Q: What is the starting design, and how does it sit?

A: It is a nanobody against a cupin 2 conserved barrel domain-containing protein from Herpotrichiellaceae.

Target: MSPRPTTSRAQDEKTVRDWGFSHVFTWTDGPNAHYPPHAHSGLTTHLIRRGSMTITYPKDPNPTKETFGVGARIDVPAGKVHEVWMGDEGEFHINTGLQNTCHHLSN

Nanobody, numbered sequentially: QVQLQESGGGLVQAGGSLRLSCAASGSISSIINVGWYRQAPGKQRELVAVIDSRGTSYADSVKGRFTISRDNAKNTVYLQMDSLRPEDTAVYYCNADVPRPPLLTYWGQGTQVTVSS

The two are predicted to dock like this:
Amino acid sequence: MSPRPTTSRAQDEKTVRDWGFSHVFTWTDGPNAHYPPHAHSGLTTHLIRRGSMTITYPKDPNPTKETFGVGARIDVPAGKVHEVWMGDEGEFHINTGLQNTCHHLSN
Amino acid sequence: QVQLQESGGGLVQAGGSLRLSCAASGSISSIINVGWYRQAPGKQRELVAVIDSRGTSYADSVKGRFTISRDNAKNTVYLQMDSLRPEDTAVYYCNADVPRPPLLTYWGQGTQVTVSS
């Protein structure tokens, strides 16, 4: 069973907003939730509050999976295709931020 | 749920202009942003422009030539494409991000833009 978060939802949401993200969401997934390859139109961040998140970038030349636990920050660039799995134990809690895209599209 | 429909694609000569439309229907009040992507044959889909409540942003390859805008009364986002080049030839897609776990994305069907030299 994953440990409960040590910081409150409000504190974690403030942390993500202080990082510069304008739209901040907190949600809960069940065990082994799977998000097929997808992309978003802005920089996104994921602050893991409980459980784990495994991510891969299937359009990279040699894609690998990496697993992140509580307290990790995972940023995904605007337009980058990624695939995500949540862990197999307990309730998953995540803060997702979507950043103002005016400052963060790169070329 | 959200439905998106692109229109306005077609054949145009280099240096010309086209205006694409992305009409949104359904649960549209929940849309966070709308982006325009393009995919040329044999290439990966790439983000070219995005609009949200705080402003707009563009890929460097289209800055100064493309303008994204919104008509809230019509629930439509536009991509004005000026000074078109043959390398702009692609299927153009709009998408909308919605604040539902895990941050859902809805896509239109795409509209073909072909720029002849």

Its CDR3 lies across the target's F25, W27, Y35, H40 and S41, while CDR2 meets the stretch around the target's N100. I32 in CDR1 rests on the target's H23 and L98, and framework residues Y37 and L47 also reach target S41. All structures and binding effects here come from prediction, not laboratory measurement.

Q: The binder's D97, in CDR3, lies against target H40 and hydrogen-bonds to the S41 backbone. Verdict on D97P?

A: Predicted to be highly detrimental, with no reliable placement on the target. Proline cannot make that side-chain hydrogen bond and may also distort the loop.

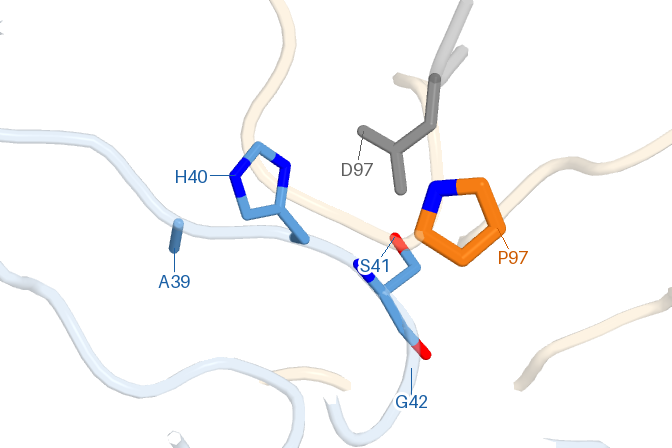
D97P overlaid on the earlier pose near target H40 and S41, with the old side chain gray, the new one orange and the target blue. Only one of the repeated predictions is pictured each time, with dashes for its possible hydrogen bonds; the text goes by what most predictions agree on, which may be fewer bonds.

Q: S53, in CDR2, grazes target H23. With S53D, would the binder hold on more firmly?

A: Yes, more firmly, by prediction, and this variant becomes the template. D53 still only grazes H23, but the binder's L103 gains a backbone hydrogen bond to target H40. The benefit may be indirect.

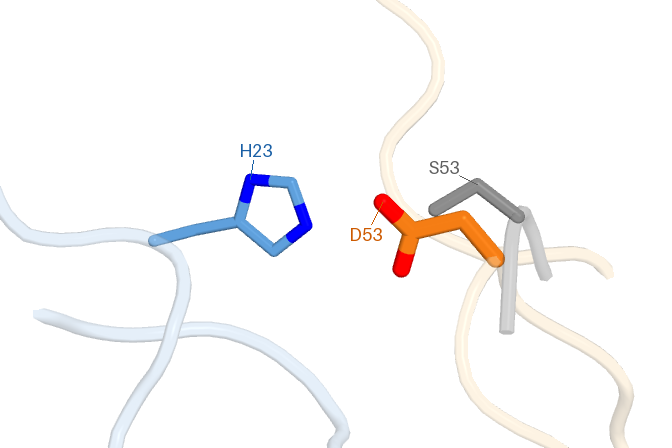
S53D beside target H23.

Q: R100, in CDR3, has no stable contact with the target. Would R100G make the binder better?

A: Probably not; it looks unchanged. Glycine makes no contact either. The binder's D97 and L103 lose hydrogen bonds to target H40, while its S57 gains contact with target T101. The arginine seems dispensable.

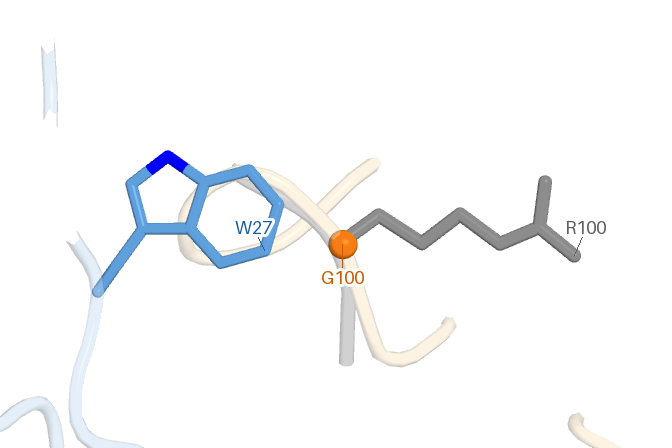
R100G near target W27.

Q: In the template, D97 hydrogen-bonds to both target H40 and the S41 backbone. Does D97Y strengthen the hold?

A: No, predicted binding gets much weaker, and the docking is uncertain. A bulky ring probably cannot fit where the short carboxylate bonds.

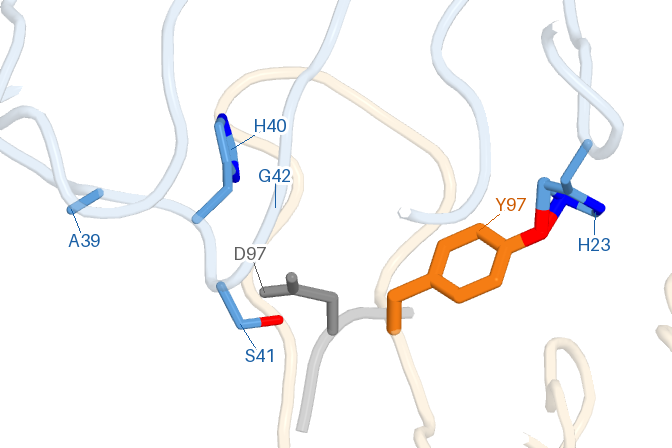
D97Y near target H40, S41 and G42.

Q: D52, in CDR2, brushes target Q99 and N100. Does the D52P variant hold on as well?

A: No, it is predicted to hold far less well and finds no dependable position. With so little contact to lose, the likelier cause is proline straining CDR2.

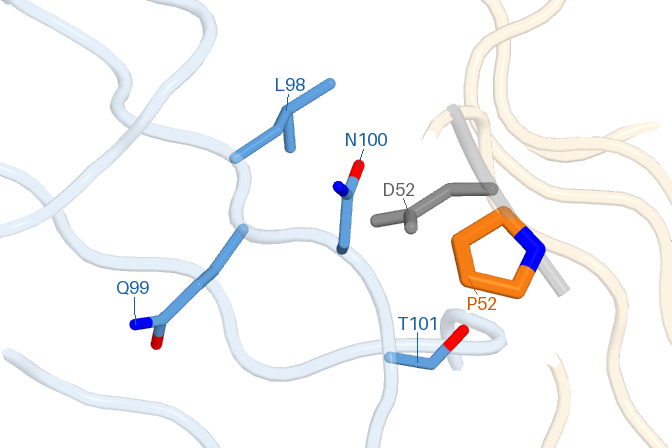
D52P near target Q99, N100 and T101.

Q: S57, in CDR2, skims target C102 through L105, and P99, in CDR3, rests on target F25. Verdict on S57T+P99T?

A: Strongly detrimental in the model, with no convincing complex. Either branched threonine could disturb its loop, but their effects cannot be separated.

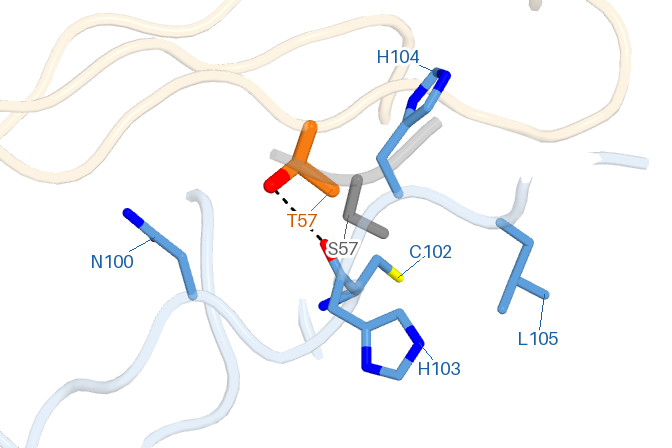
S57T near target C102, H103, H104 and L105.

Q: I51, in CDR2, makes no lasting target contact. Would I51T give a firmer hold?

A: No, a far looser one is predicted, without a settled binding mode. Contacts do not explain this. The isoleucine may support the nanobody's own core, where a smaller, polar residue would fit poorly.

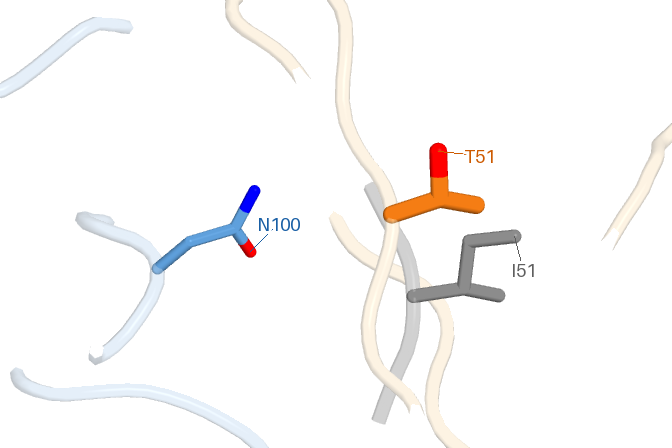
I51T with target N100.

Q: P99 rests on target F25, while R100 has no consistent partner. Would P99R+R100E make the binder better?

A: Probably, yes, by a large predicted margin, and it becomes the template, retaining S53D. R99 still lies on F25, and E100 stays clear of the target. The binder's L103 loses its hydrogen bond to H40, but CDR2 closes on target T101: D52 presses against it, and the G55 and T56 backbones hydrogen-bond to it. A reshaped CDR3 may let the whole nanobody seat better, though neither substitution can be credited alone.

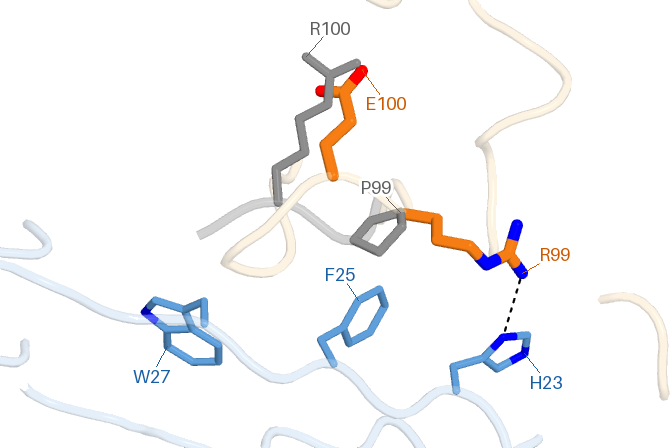
P99R+R100E near target H23, F25 and W27.

Q: The binder's T105, in CDR3, now only brushes target A39 and H40. Does T105S strengthen the hold?

A: No, predicted binding stays roughly where it was, so the template stands. Serine brushes the same residues, suggesting the methyl group matters little. The binder's R99 loses F25, while D52 gains target N100 and D97 gains target L98.

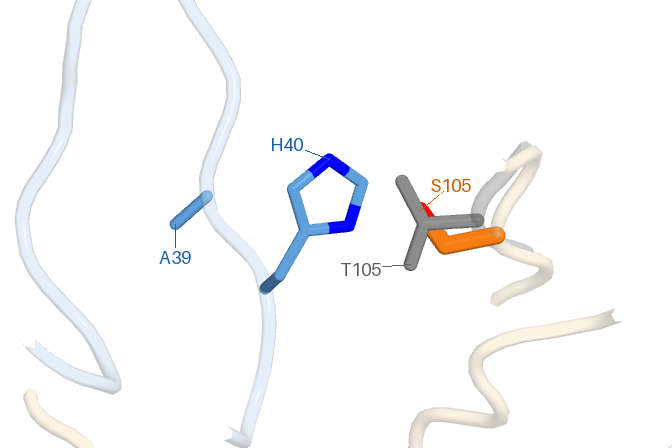
T105S beside target A39 and H40.

Q: S57 now lies against target T101 and L105, and D97 still bonds to H40 and S41. Does the S57N+D97Q variant hold on as well?

A: No, far less well by prediction, and its placement is unreliable. Glutamine is longer than aspartate and uncharged, which could break those bonds, but N57 may contribute too.

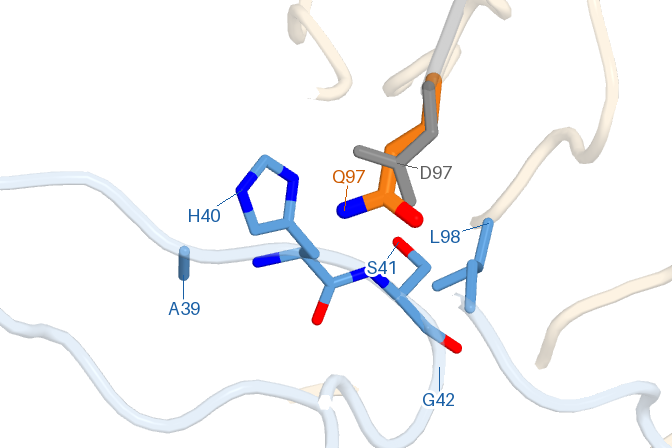
D97Q overlaid on the earlier pose near target H40, S41 and L98.

Q: In CDR3, N95 hydrogen-bonds to target S41, and P102 sits against target W27 and Y35. Verdict on N95L+P102M?

A: Predicted to be severely detrimental, with no clear docking. Leucine cannot replace the amide's hydrogen bond, and methionine lacks proline's rigidity. Either could be responsible.

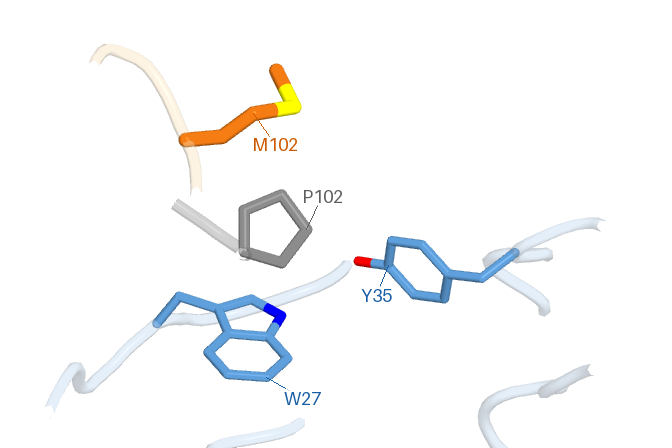
P102M overlaid on the earlier pose near target W27 and Y35.

Q: With only P102I, at that same W27 and Y35 contact, would the hold be firmer?

A: No, much less firm in the model, which cannot place the binder with confidence. Hydrophobicity alone seems insufficient: proline probably both shapes the loop and fits against the aromatic rings.

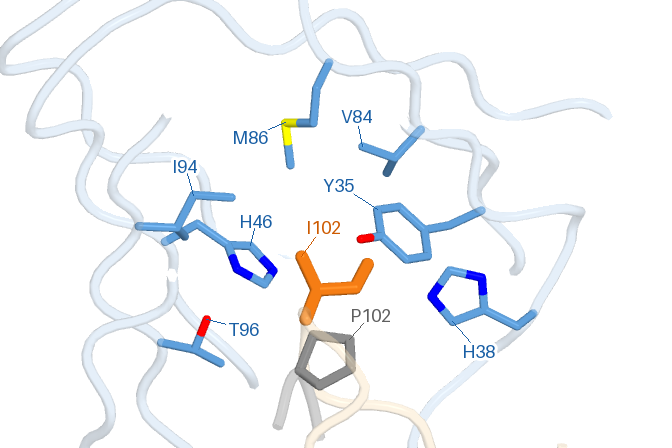
P102I near target Y35, H38 and H46.

Q: N33, in CDR1, grazes target S41, G42 and L98, while D52 now hydrogen-bonds to the side chain and backbone of target T101. Would N33Y+D52T make the binder better?

A: Probably not; it looks far worse, with no trustworthy arrangement. Tyrosine may crowd the interface, or threonine may fail to reproduce the carboxylate's bonds.

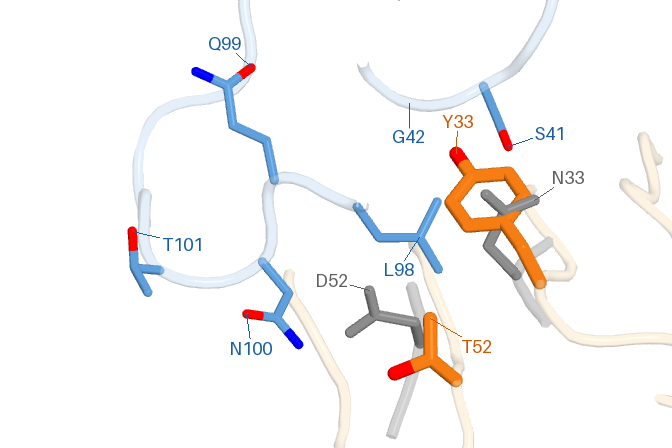
N33Y+D52T near target S41, G42, L98 and T101.

Q: Does S57G+D97F strengthen the hold, given that S57 touches target T101 and L105 and D97 bonds to H40 and S41?

A: No, predicted binding weakens sharply, and no well-defined complex emerges. Phenylalanine cannot make aspartate's hydrogen bonds, which fits the other results at 97, although glycine might also loosen CDR2.

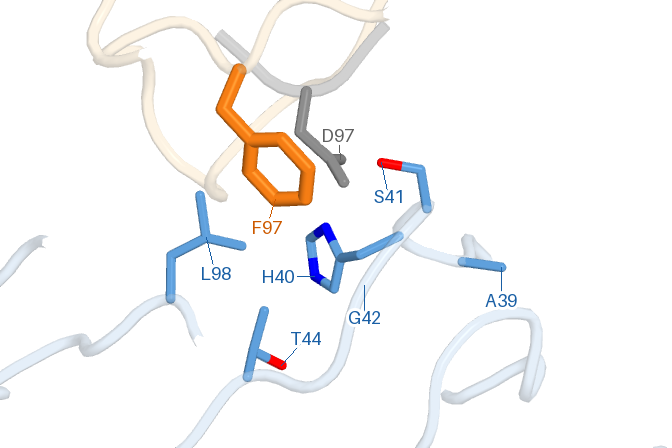
D97F near target H40, S41 and T44.

Q: The binder's E100 has no regular target contact. Does the E100M variant hold on as well?

A: No, it is predicted to hold less well. Methionine makes no contact either, and the binder's T56 loses its backbone hydrogen bond to target T101. Glutamate may help indirectly through charge or loop shape, at least beside R99.

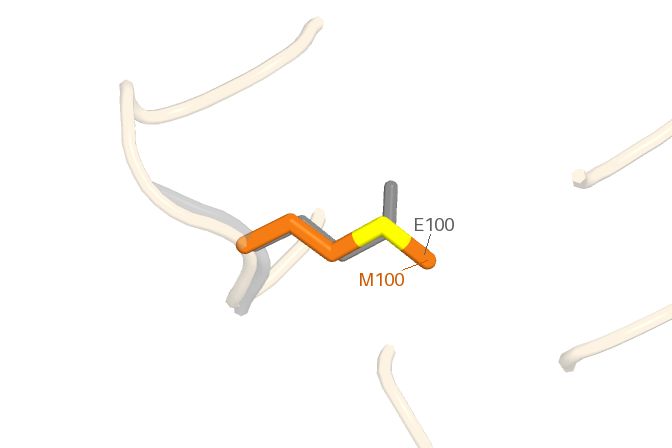
E100M, with no target residue close enough to draw.

Q: R54, in CDR2, leans on target N100, and L103, in CDR3, nestles against target F25, H40 and L98. Verdict on R54N+L103S?

A: Very detrimental by prediction, leaving the binder's position unresolved. Serine probably leaves a gap in a largely hydrophobic patch, but shortening R54 could matter as well.

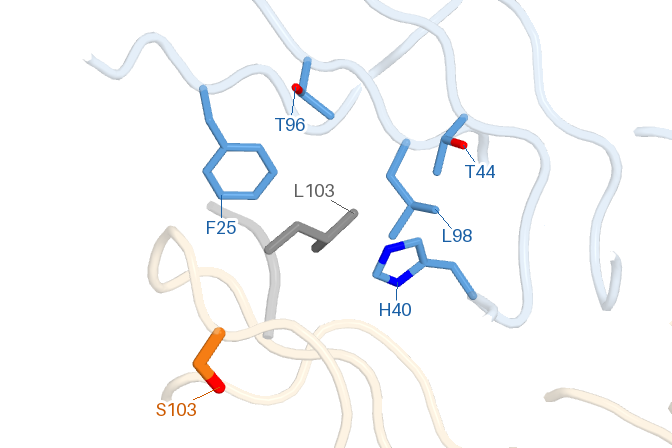
L103S overlaid on the earlier pose near target F25, H40 and L98.

Q: The backbone of G55, in CDR2, hydrogen-bonds to target T101. Would G55P hold more firmly?

A: No, far less firmly in the model, with no credible docking. Proline lacks a backbone NH and probably cannot adopt the turn that glycine allows.

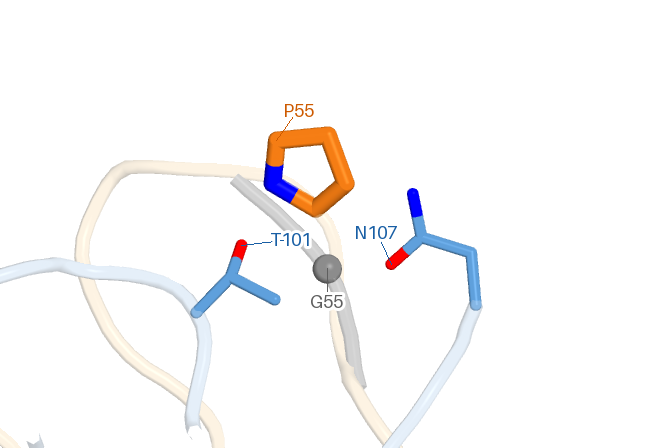
G55P near target T101 and N107.

Q: Which design comes out best?

A: S53D+P99R+R100E, predicted to bind far better than the start, with a moderately confident interface.

Final sequence: QVQLQESGGGLVQAGGSLRLSCAASGSISSIINVGWYRQAPGKQRELVAVIDDRGTSYADSVKGRFTISRDNAKNTVYLQMDSLRPEDTAVYYCNADVREPPLLTYWGQGTQVTVSS

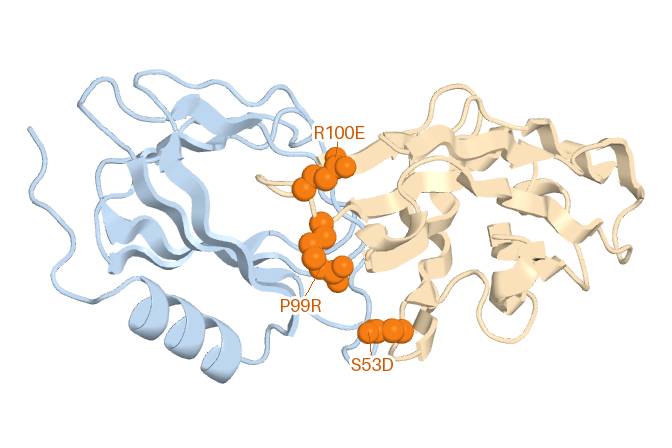
The final complex, with the target pale blue, the binder pale orange and the changed side chains as orange spheres.

Q: What does this target want from a binder?

A: The predictions favor short polar side chains facing the target's H40 and S41, above all aspartate at binder position 97, alongside N95 and Y37. They favor nonpolar contact nearby: the binder's P102 against target W27 and Y35, and its L103 against F25, H40 and L98. In CDR2, they favor D52 and a glycine-containing turn hydrogen-bonding to target T101.

Residues with little or no contact count too: the model prefers D53 and the R99 and E100 pair, while serine serves as well as threonine at 105. It disfavors rings at 97, proline at 52 or 55, threonine at 51, isoleucine at 102 and methionine at 100. The cases for N95 and L103 are less certain, because each changes only alongside another substitution.